A protein surface that mixes charged side chains with nonpolar ones poses a double problem: a binder must cover the greasy parts while compensating every charge that it strips of water. The site on this NlpC/P60 domain-containing protein from Burkholderiales was such a surface, with glutamates and arginines among alanine, valine and methionine.

Target sequence: MSTAMREQIVAEAMSWLGTPYHHHGRVKGAGVDCAQILLAVYADALQIAPALDVGNYSTQWHLHRSEEVYLAWLAEAGAVQVEQPQPGDMAMWRFGRTFSHSGICVGEGEFVHAYVSLGVVRTRITEAPLEGREVQYWSILK

Starting antibody Fv: VH: QVQLVQSGAEVKKPGASVKVSCKAFGYTFTNNFIHWVRQAPGQGLEWVGWILMYKGYTNYAQKFQGRVTMTRDTSISTAYMELSRLRSDDTAVYYCARLSYRYEALAIWGQGTMVTVSS VL: DIQMTQSPSSVSASVGDRVTIACRASESVLSNLNWYQQRPGKAPQLLIYAASRLASGVPSRFSGSGSGTDFTLTINSLQPEDFATYYCQQDRYGRATFGGGTKLEIK

Computed backbone of the complex, before any changes:
């Protein structure tokens, strides 16, 4: 049963609120980007860091530019696409040509994400900058 | 059904420290944010900070940085707030409150602990 | 830090009146704005979350509106139990900030 794990993921995500945006950053309170916050939250909440090869992922900011490499990475890490997110699941938004922006579901229609102009904020899917964008939901939990 | 029960009133002299407790009843979750909010007599609410019970992460209001320490003991579902180098303007009721993930707001509040600082 | 300004600081009203309380943030908090009611001698109670959503058990005469920087709490038909102090609070950036409060008094 993963209810407690989902609560831990949500709590970990919420602890990042207010962290400024920083490309390739992964330091709570000092700087983080949209990919690094996911790795930090899941590594700390689930203690899966060695299995996820987190070091290689930290240098992959450029992946938002070309192919669906971010989605491929999620699949390789054992995540599966789901139709409806639960708290603790991931969302991937299309920004430009690829699914390149990510966030963590923390409630019904609400996501914690690191966004370049905002830092780490809690945003409803119906609000800017998420509103109207194509989205996929992914789960690493059962 | 969830309750937060705080320790009793305290009277302190300037320069001393006070440690207030907040015990949760009705569940054993360690994944809660516990916020501390104070209210001086006749004044409004002032946020002091939060602690995440699960990991002990804290976030303090700038005004209290360096004087406040928040800790927890998850085995007895209790959060603590310690305020040092007390001044007369620290006289207030200190509340603990639990963040509700459903509302993402402070839905459950303790009864408050009066701390009086007088010379 | 985000500053939250409430107006008026106090209001006198009669049972049955409609009362409106304003809250302004110094910068956008989107819809991350909560309202609390505090009766004399009691702890605050959550009324409204996410700017406009009623907490469980809150009567429908309460409503909240607004987004960004300007928010409003409305009580449509004031009841005797509604005489209390009301606080807005933002929670967008992981640090809470309360407004100064609005005291609602019986006329």

HC and LC denote the antibody's heavy and light chains, each numbered sequentially. All structures and changes in binding were predicted by computation, and none was confirmed by measurement. Each candidate was built on the best design so far, called the baseline, and compared with it.

## Candidate 1: Charged residues in both chains

HC K55->R + LC R53->N + LC D91->N + LC R92->Y gave a large predicted loss. In the baseline's CDR-L3, D91 formed a salt bridge with target R122, and R92 lay against target V121. LC R53 sat near the like charge of target R124, while HC K55 only grazed the surface. The candidate could not be placed reliably, so disruption of CDR-L3 was only a possible cause.

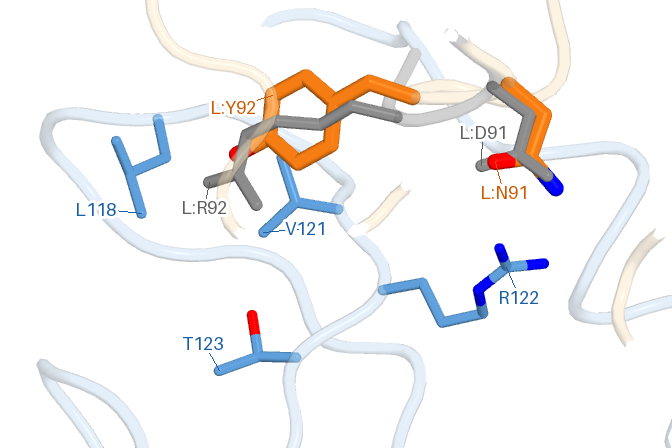
LC R92->Y + LC D91->N are overlaid on the baseline pose near target V121 and R122, with old side chains gray, new ones orange and target residues blue. Each close-up shows one of several predicted models, with close polar atoms joined by dashes; some don't hold up in repeat predictions, and the text doesn't count them.

## Candidate 2: An acid in CDR-H2

HC Y54->E ranked far worse. The tyrosine had rested against target Q8, and no dependable pose emerged for its replacement. Glutamate probably gave up that packing while bringing a negative charge toward an already acidic helix.

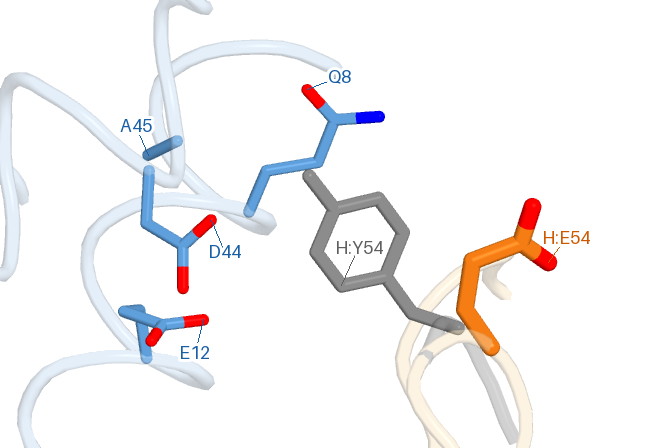
HC Y54->E is shown with target Q8, E12, D44 and A45.

## Candidate 3: Changing polarity across three loops

Predicted binding was far weaker with HC N31->I + HC L52->D + LC D91->F + LC R92->G. Previously, HC N31 hydrogen-bonded to target E7, HC L52 covered target A11, and the LC pair engaged target R122 and V121. The new geometry was uncertain. Putting a charge against alanine and removing a salt bridge both looked costly, but their effects could not be separated.

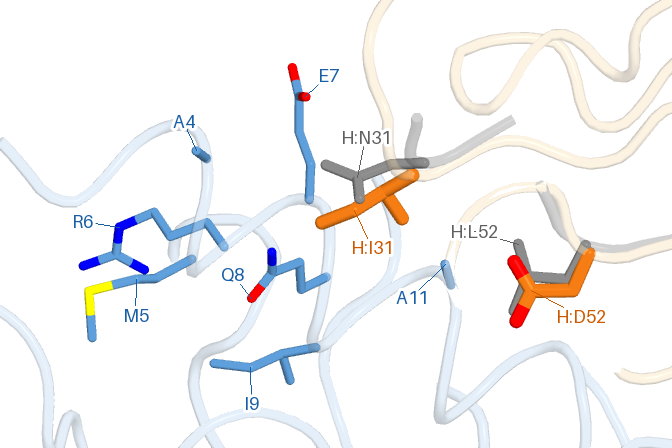
HC N31->I + HC L52->D are overlaid on the baseline pose beside target E7, Q8 and A11.

## Candidate 4: Valine in CDR-H1

HC N31->V came out ahead in the prediction and became the baseline. Valine gave up asparagine's hydrogen bond to target E7 and only brushed E7, Q8 and A11. Elsewhere, HC Y54 gained packing and a hydrogen bond with target E12, while LC N32 lost its bond to the backbone of target R122. The benefit may have come from the antibody settling differently on the helix, since valine's own contacts did not explain it.

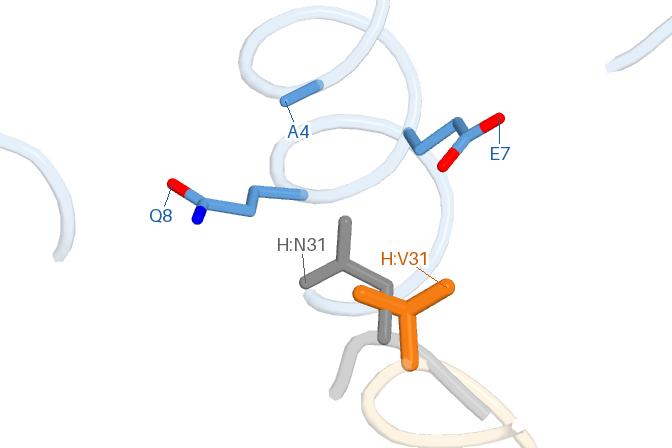
HC N31->V is shown with target A4, E7 and Q8.

## Candidate 5: The first loop of each chain

The predicted effect of HC V31->I + HC F33->W + LC L30->I + LC S31->R was strongly negative. HC F33 had covered target A11, M14 and S15, and LC S31 had hydrogen-bonded to target R124 and E127. The other two positions touched only lightly. With no reliable new pose, crowding by tryptophan and repulsion between arginine and target R124 remained conjectures.

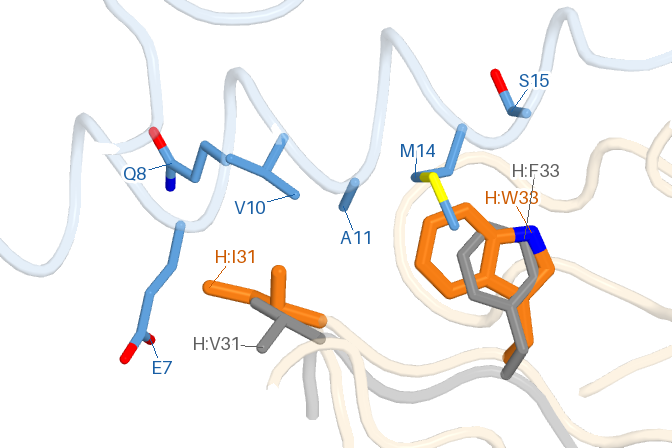
HC F33->W + HC V31->I appear beside target E7, A11, M14 and S15.

## Candidate 6: CDR-H2 together with CDR-L1

HC W50->L + HC L52->I + HC Y57->R + LC N32->E fell far behind in the prediction. In the baseline, HC W50 and Y57 lay against target S15, HC Y57 also bonded to target E12, and HC L52 met target A11. LC N32 made only glancing contact. The candidate had no trustworthy placement, but removing two aromatic rings may have stripped away much of the surface facing the helix.

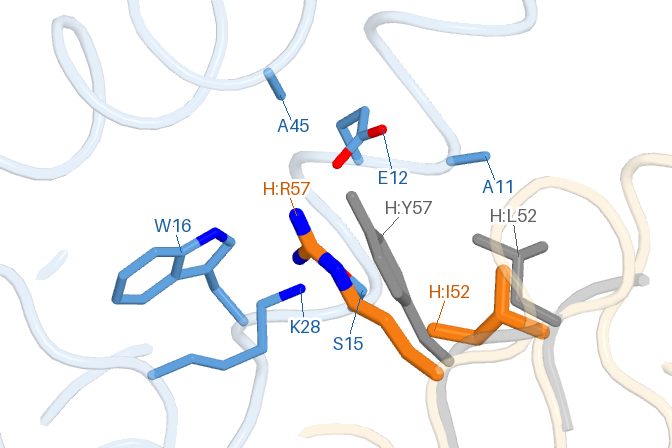
HC Y57->R + HC L52->I are overlaid on the baseline pose near target A11, E12 and S15.

## Candidate 7: Tyrosine in CDR-L3

On its own, LC R92->Y produced a large predicted loss. In this baseline, the arginine lay against target V121 and hydrogen-bonded to target T123 and the R122 backbone. Tyrosine's contacts could not be established, but a rigid ring probably could not reproduce arginine's flexible stem and polar tip. This swap might also have contributed to the result for candidate 1.

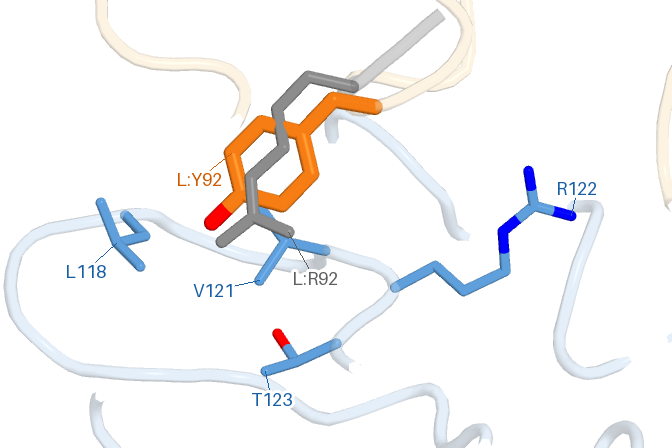
LC R92->Y is shown with target L118, V121, R122 and T123.

## Candidate 8: A leucine isomer

HC L52->I ranked far worse. Leucine had fitted against target A11, whereas the isoleucine variant found no convincing pose. Isoleucine has the same atoms but branches closer to the backbone, which suggested that this CDR-H2 position depended on shape as well as hydrophobicity.

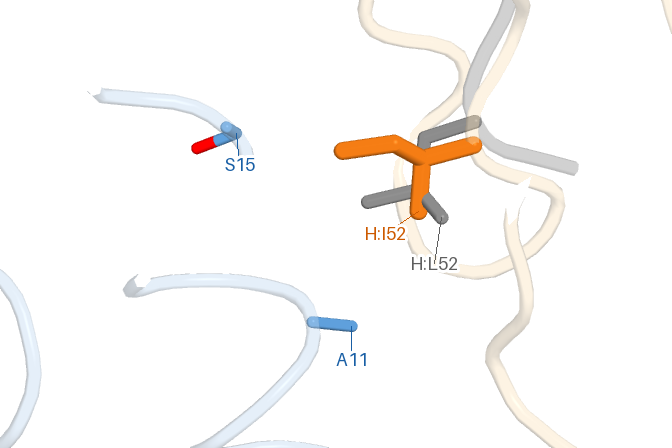
HC L52->I appears next to target A11 and S15.

## Candidate 9: Lysine in CDR-H2

With HC Y57->K, predicted binding was much weaker. Tyrosine had hydrogen-bonded to target E12 while lying across E12 and S15. Lysine could in principle pair with that glutamate, but no reliable pose supported this. The ring's broad surface apparently mattered more than a complementary charge.

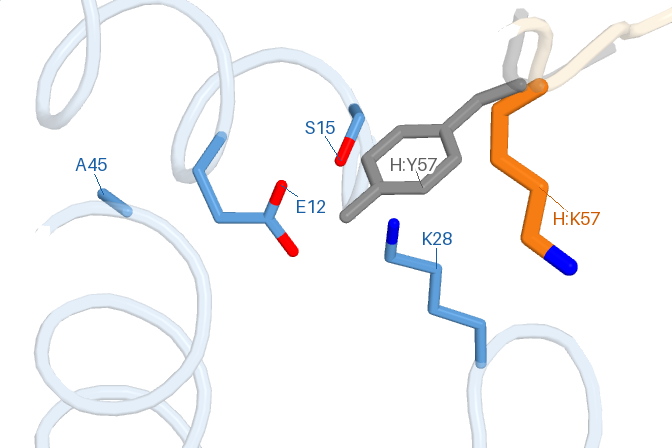
HC Y57->K is shown with target E12, S15, K28 and A45.

## Candidate 10: Phenylalanine in CDR-H3

HC E104->F brought a large predicted gain and was carried forward. Glutamate had formed a salt bridge with target R122, but it also sat close to the negative charge of target E110. Phenylalanine packed against both residues and reached target M14 and V106. Elsewhere, HC V31 settled against target Q8, LC S31 gained a backbone hydrogen bond with target E127, and LC N32 recovered its bond to the target R122 backbone.

Relieving repulsion and covering nonpolar surface probably outweighed the lost salt bridge, especially as target R122 still had LC D91 for a partner.

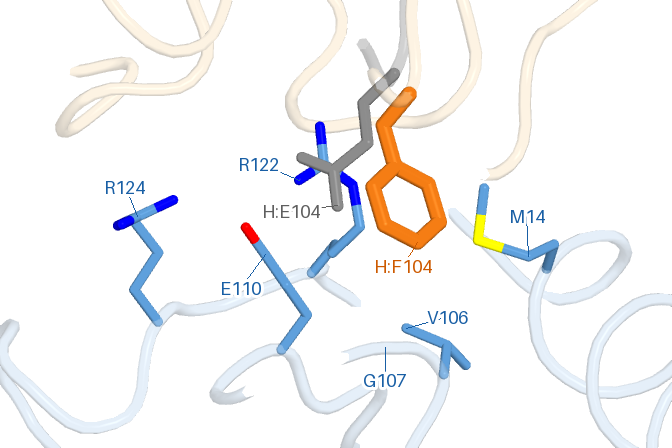
HC E104->F appears among target M14, V106, E110 and R122.

## Candidate 11: Glycine in CDR-L1

LC L30->G left predicted binding about the same, and the baseline stayed. Leucine had only skimmed target T123, E127 and A128, and glycine kept a faint contact with E127. The side chain seemed to contribute little.

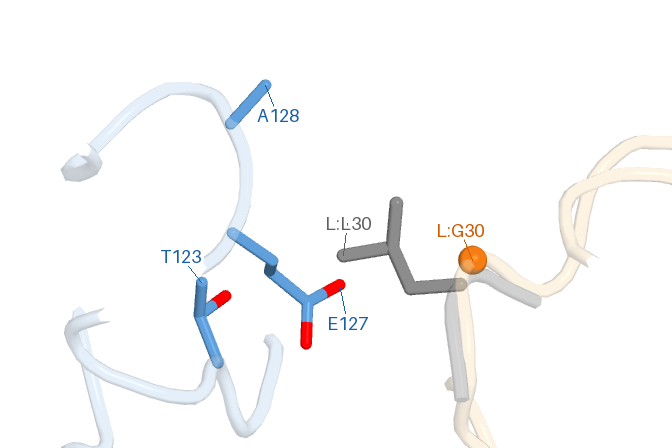
LC L30->G is shown with target T123, E127 and A128.

## Candidate 12: Swaps in four loops

HC N32->Y + HC M53->P + HC R102->D + LC L30->G ranked better, and all four swaps entered the baseline. None of the three original HC residues had held a steady contact. The new HC Y32 hydrogen-bonded to target E7, while the other replacements made no lasting contact. HC K55 exchanged a salt bridge with target E12 for a bond to the target A45 backbone, HC Y101 gained packing with target A11, and HC Y54 lost its packing with target Q8.

The tyrosine's bond was a plausible contributor, but proline could also have stiffened CDR-H2, and no single swap could be credited.

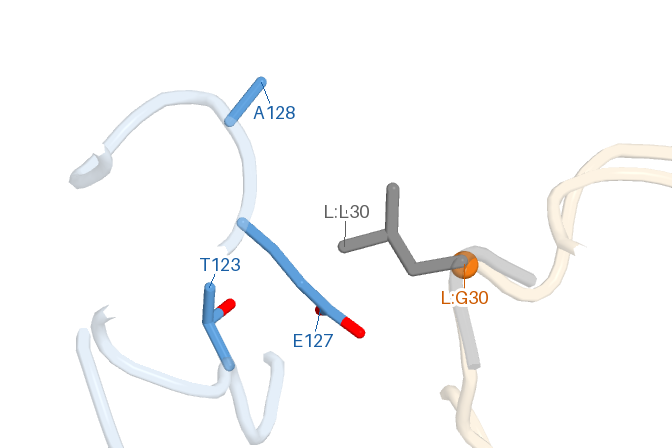
LC L30->G appears near target T123, E127 and A128.

## Candidate 13: Lysine in a different background

Applied to this baseline, HC Y57->K came out behind in the prediction. Tyrosine's contacts with target E12 and S15 disappeared, and lysine merely grazed target K28 instead of pairing with E12. HC K55 also lost its bond to target A45. The predicted loss was smaller than in candidate 9, but again suggested that a nearby opposite charge was no substitute for the ring and its hydroxyl.

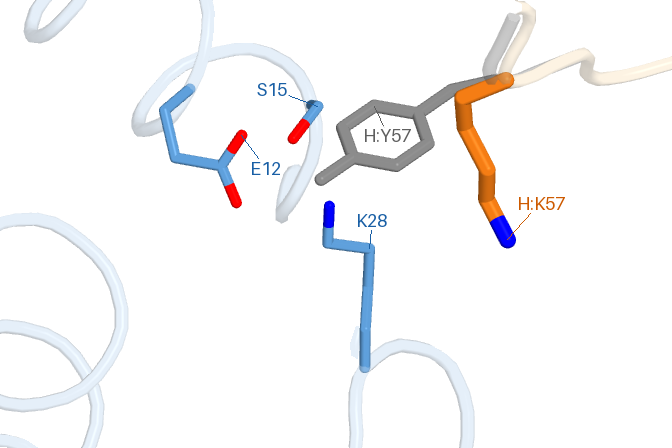
HC Y57->K is shown beside target E12, S15 and K28.

## Candidate 14: Rings and a charge reversal

A large predicted loss followed HC F33->H + HC K55->F + HC Y57->W + LC D91->R. These positions had supplied packing along the target helix, hydrogen bonds to target A45 and E12, and the salt bridge to target R122. No dependable pose remained. Facing that arginine with another arginine was one likely liability among several.

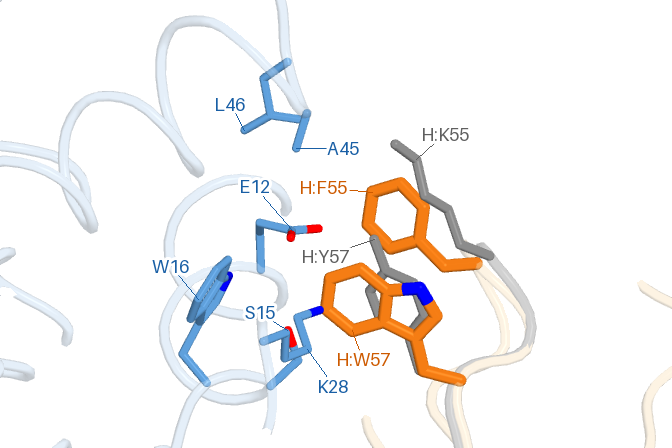
HC Y57->W + HC K55->F are overlaid on the baseline pose near target E12, S15 and A45.

## Candidate 15: CDR-H3 and the light-chain loops

The predicted effect of HC A107->D + LC V29->I + LC R53->K + LC D91->N was negative. The first two positions had no steady target contact before or after, and LC K53 kept a positive charge near target R124. LC N91 reduced the salt bridge with target R122 to a hydrogen bond, a plausible cause that was never tested alone. HC F33 also lost its packing with target A11, and HC K55 its bond to target A45.

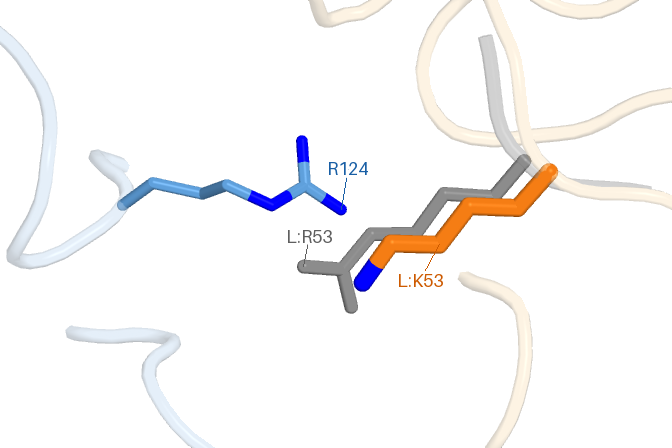
LC R53->K is shown with target R124.

## The resulting design and the target's preferences

Candidate 12 was the best overall and ranked far better than the start. It carried HC N31->V + HC N32->Y + HC M53->P + HC R102->D + HC E104->F + LC L30->G, and its interface was predicted with confidence.

Final sequence: VH: QVQLVQSGAEVKKPGASVKVSCKAFGYTFTVYFIHWVRQAPGQGLEWVGWILPYKGYTNYAQKFQGRVTMTRDTSISTAYMELSRLRSDDTAVYYCARLSYDYFALAIWGQGTMVTVSS VL: DIQMTQSPSSVSASVGDRVTIACRASESVGSNLNWYQQRPGKAPQLLIYAASRLASGVPSRFSGSGSGTDFTLTINSLQPEDFATYYCQQDRYGRATFGGGTKLEIK

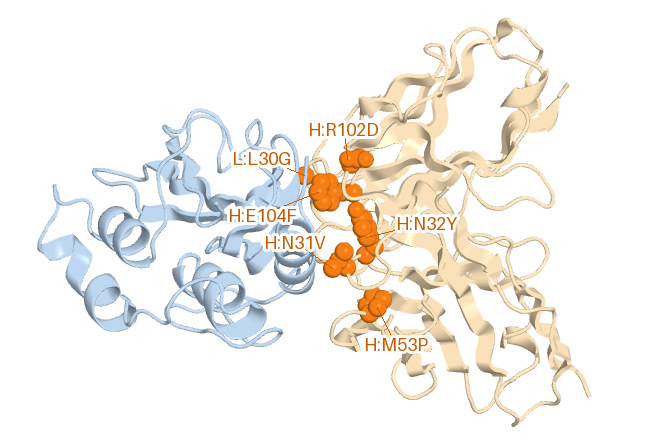
The whole final complex is shown with the target pale blue, the antibody pale orange and side chains that differ from the start as orange spheres.

Along the target helix, the predictions favored aromatic and nonpolar side chains: HC F33, W50 and Y101, a small valine at HC 31, and leucine rather than isoleucine at HC 52. The helix's acidic E7 and E12 were met by hydrogen bonds from tyrosines at HC 32, 54 and 57. The clearest predicted gain came from phenylalanine at HC 104, covering the patch around target M14 and V106.

On the target's strand, the favored design kept an acid at LC 91 for target R122, with LC N32 bonding to that residue's backbone and LC R92 and Y93 lying against target V121. LC S31 provided a small polar partner for target E127, while LC 30 needed no side chain. The predictions argued against glutamate at HC 54 or 104, lysine at HC 57 and tyrosine at LC 92. Less directly, they also disfavored giving up the negative charge at LC 91.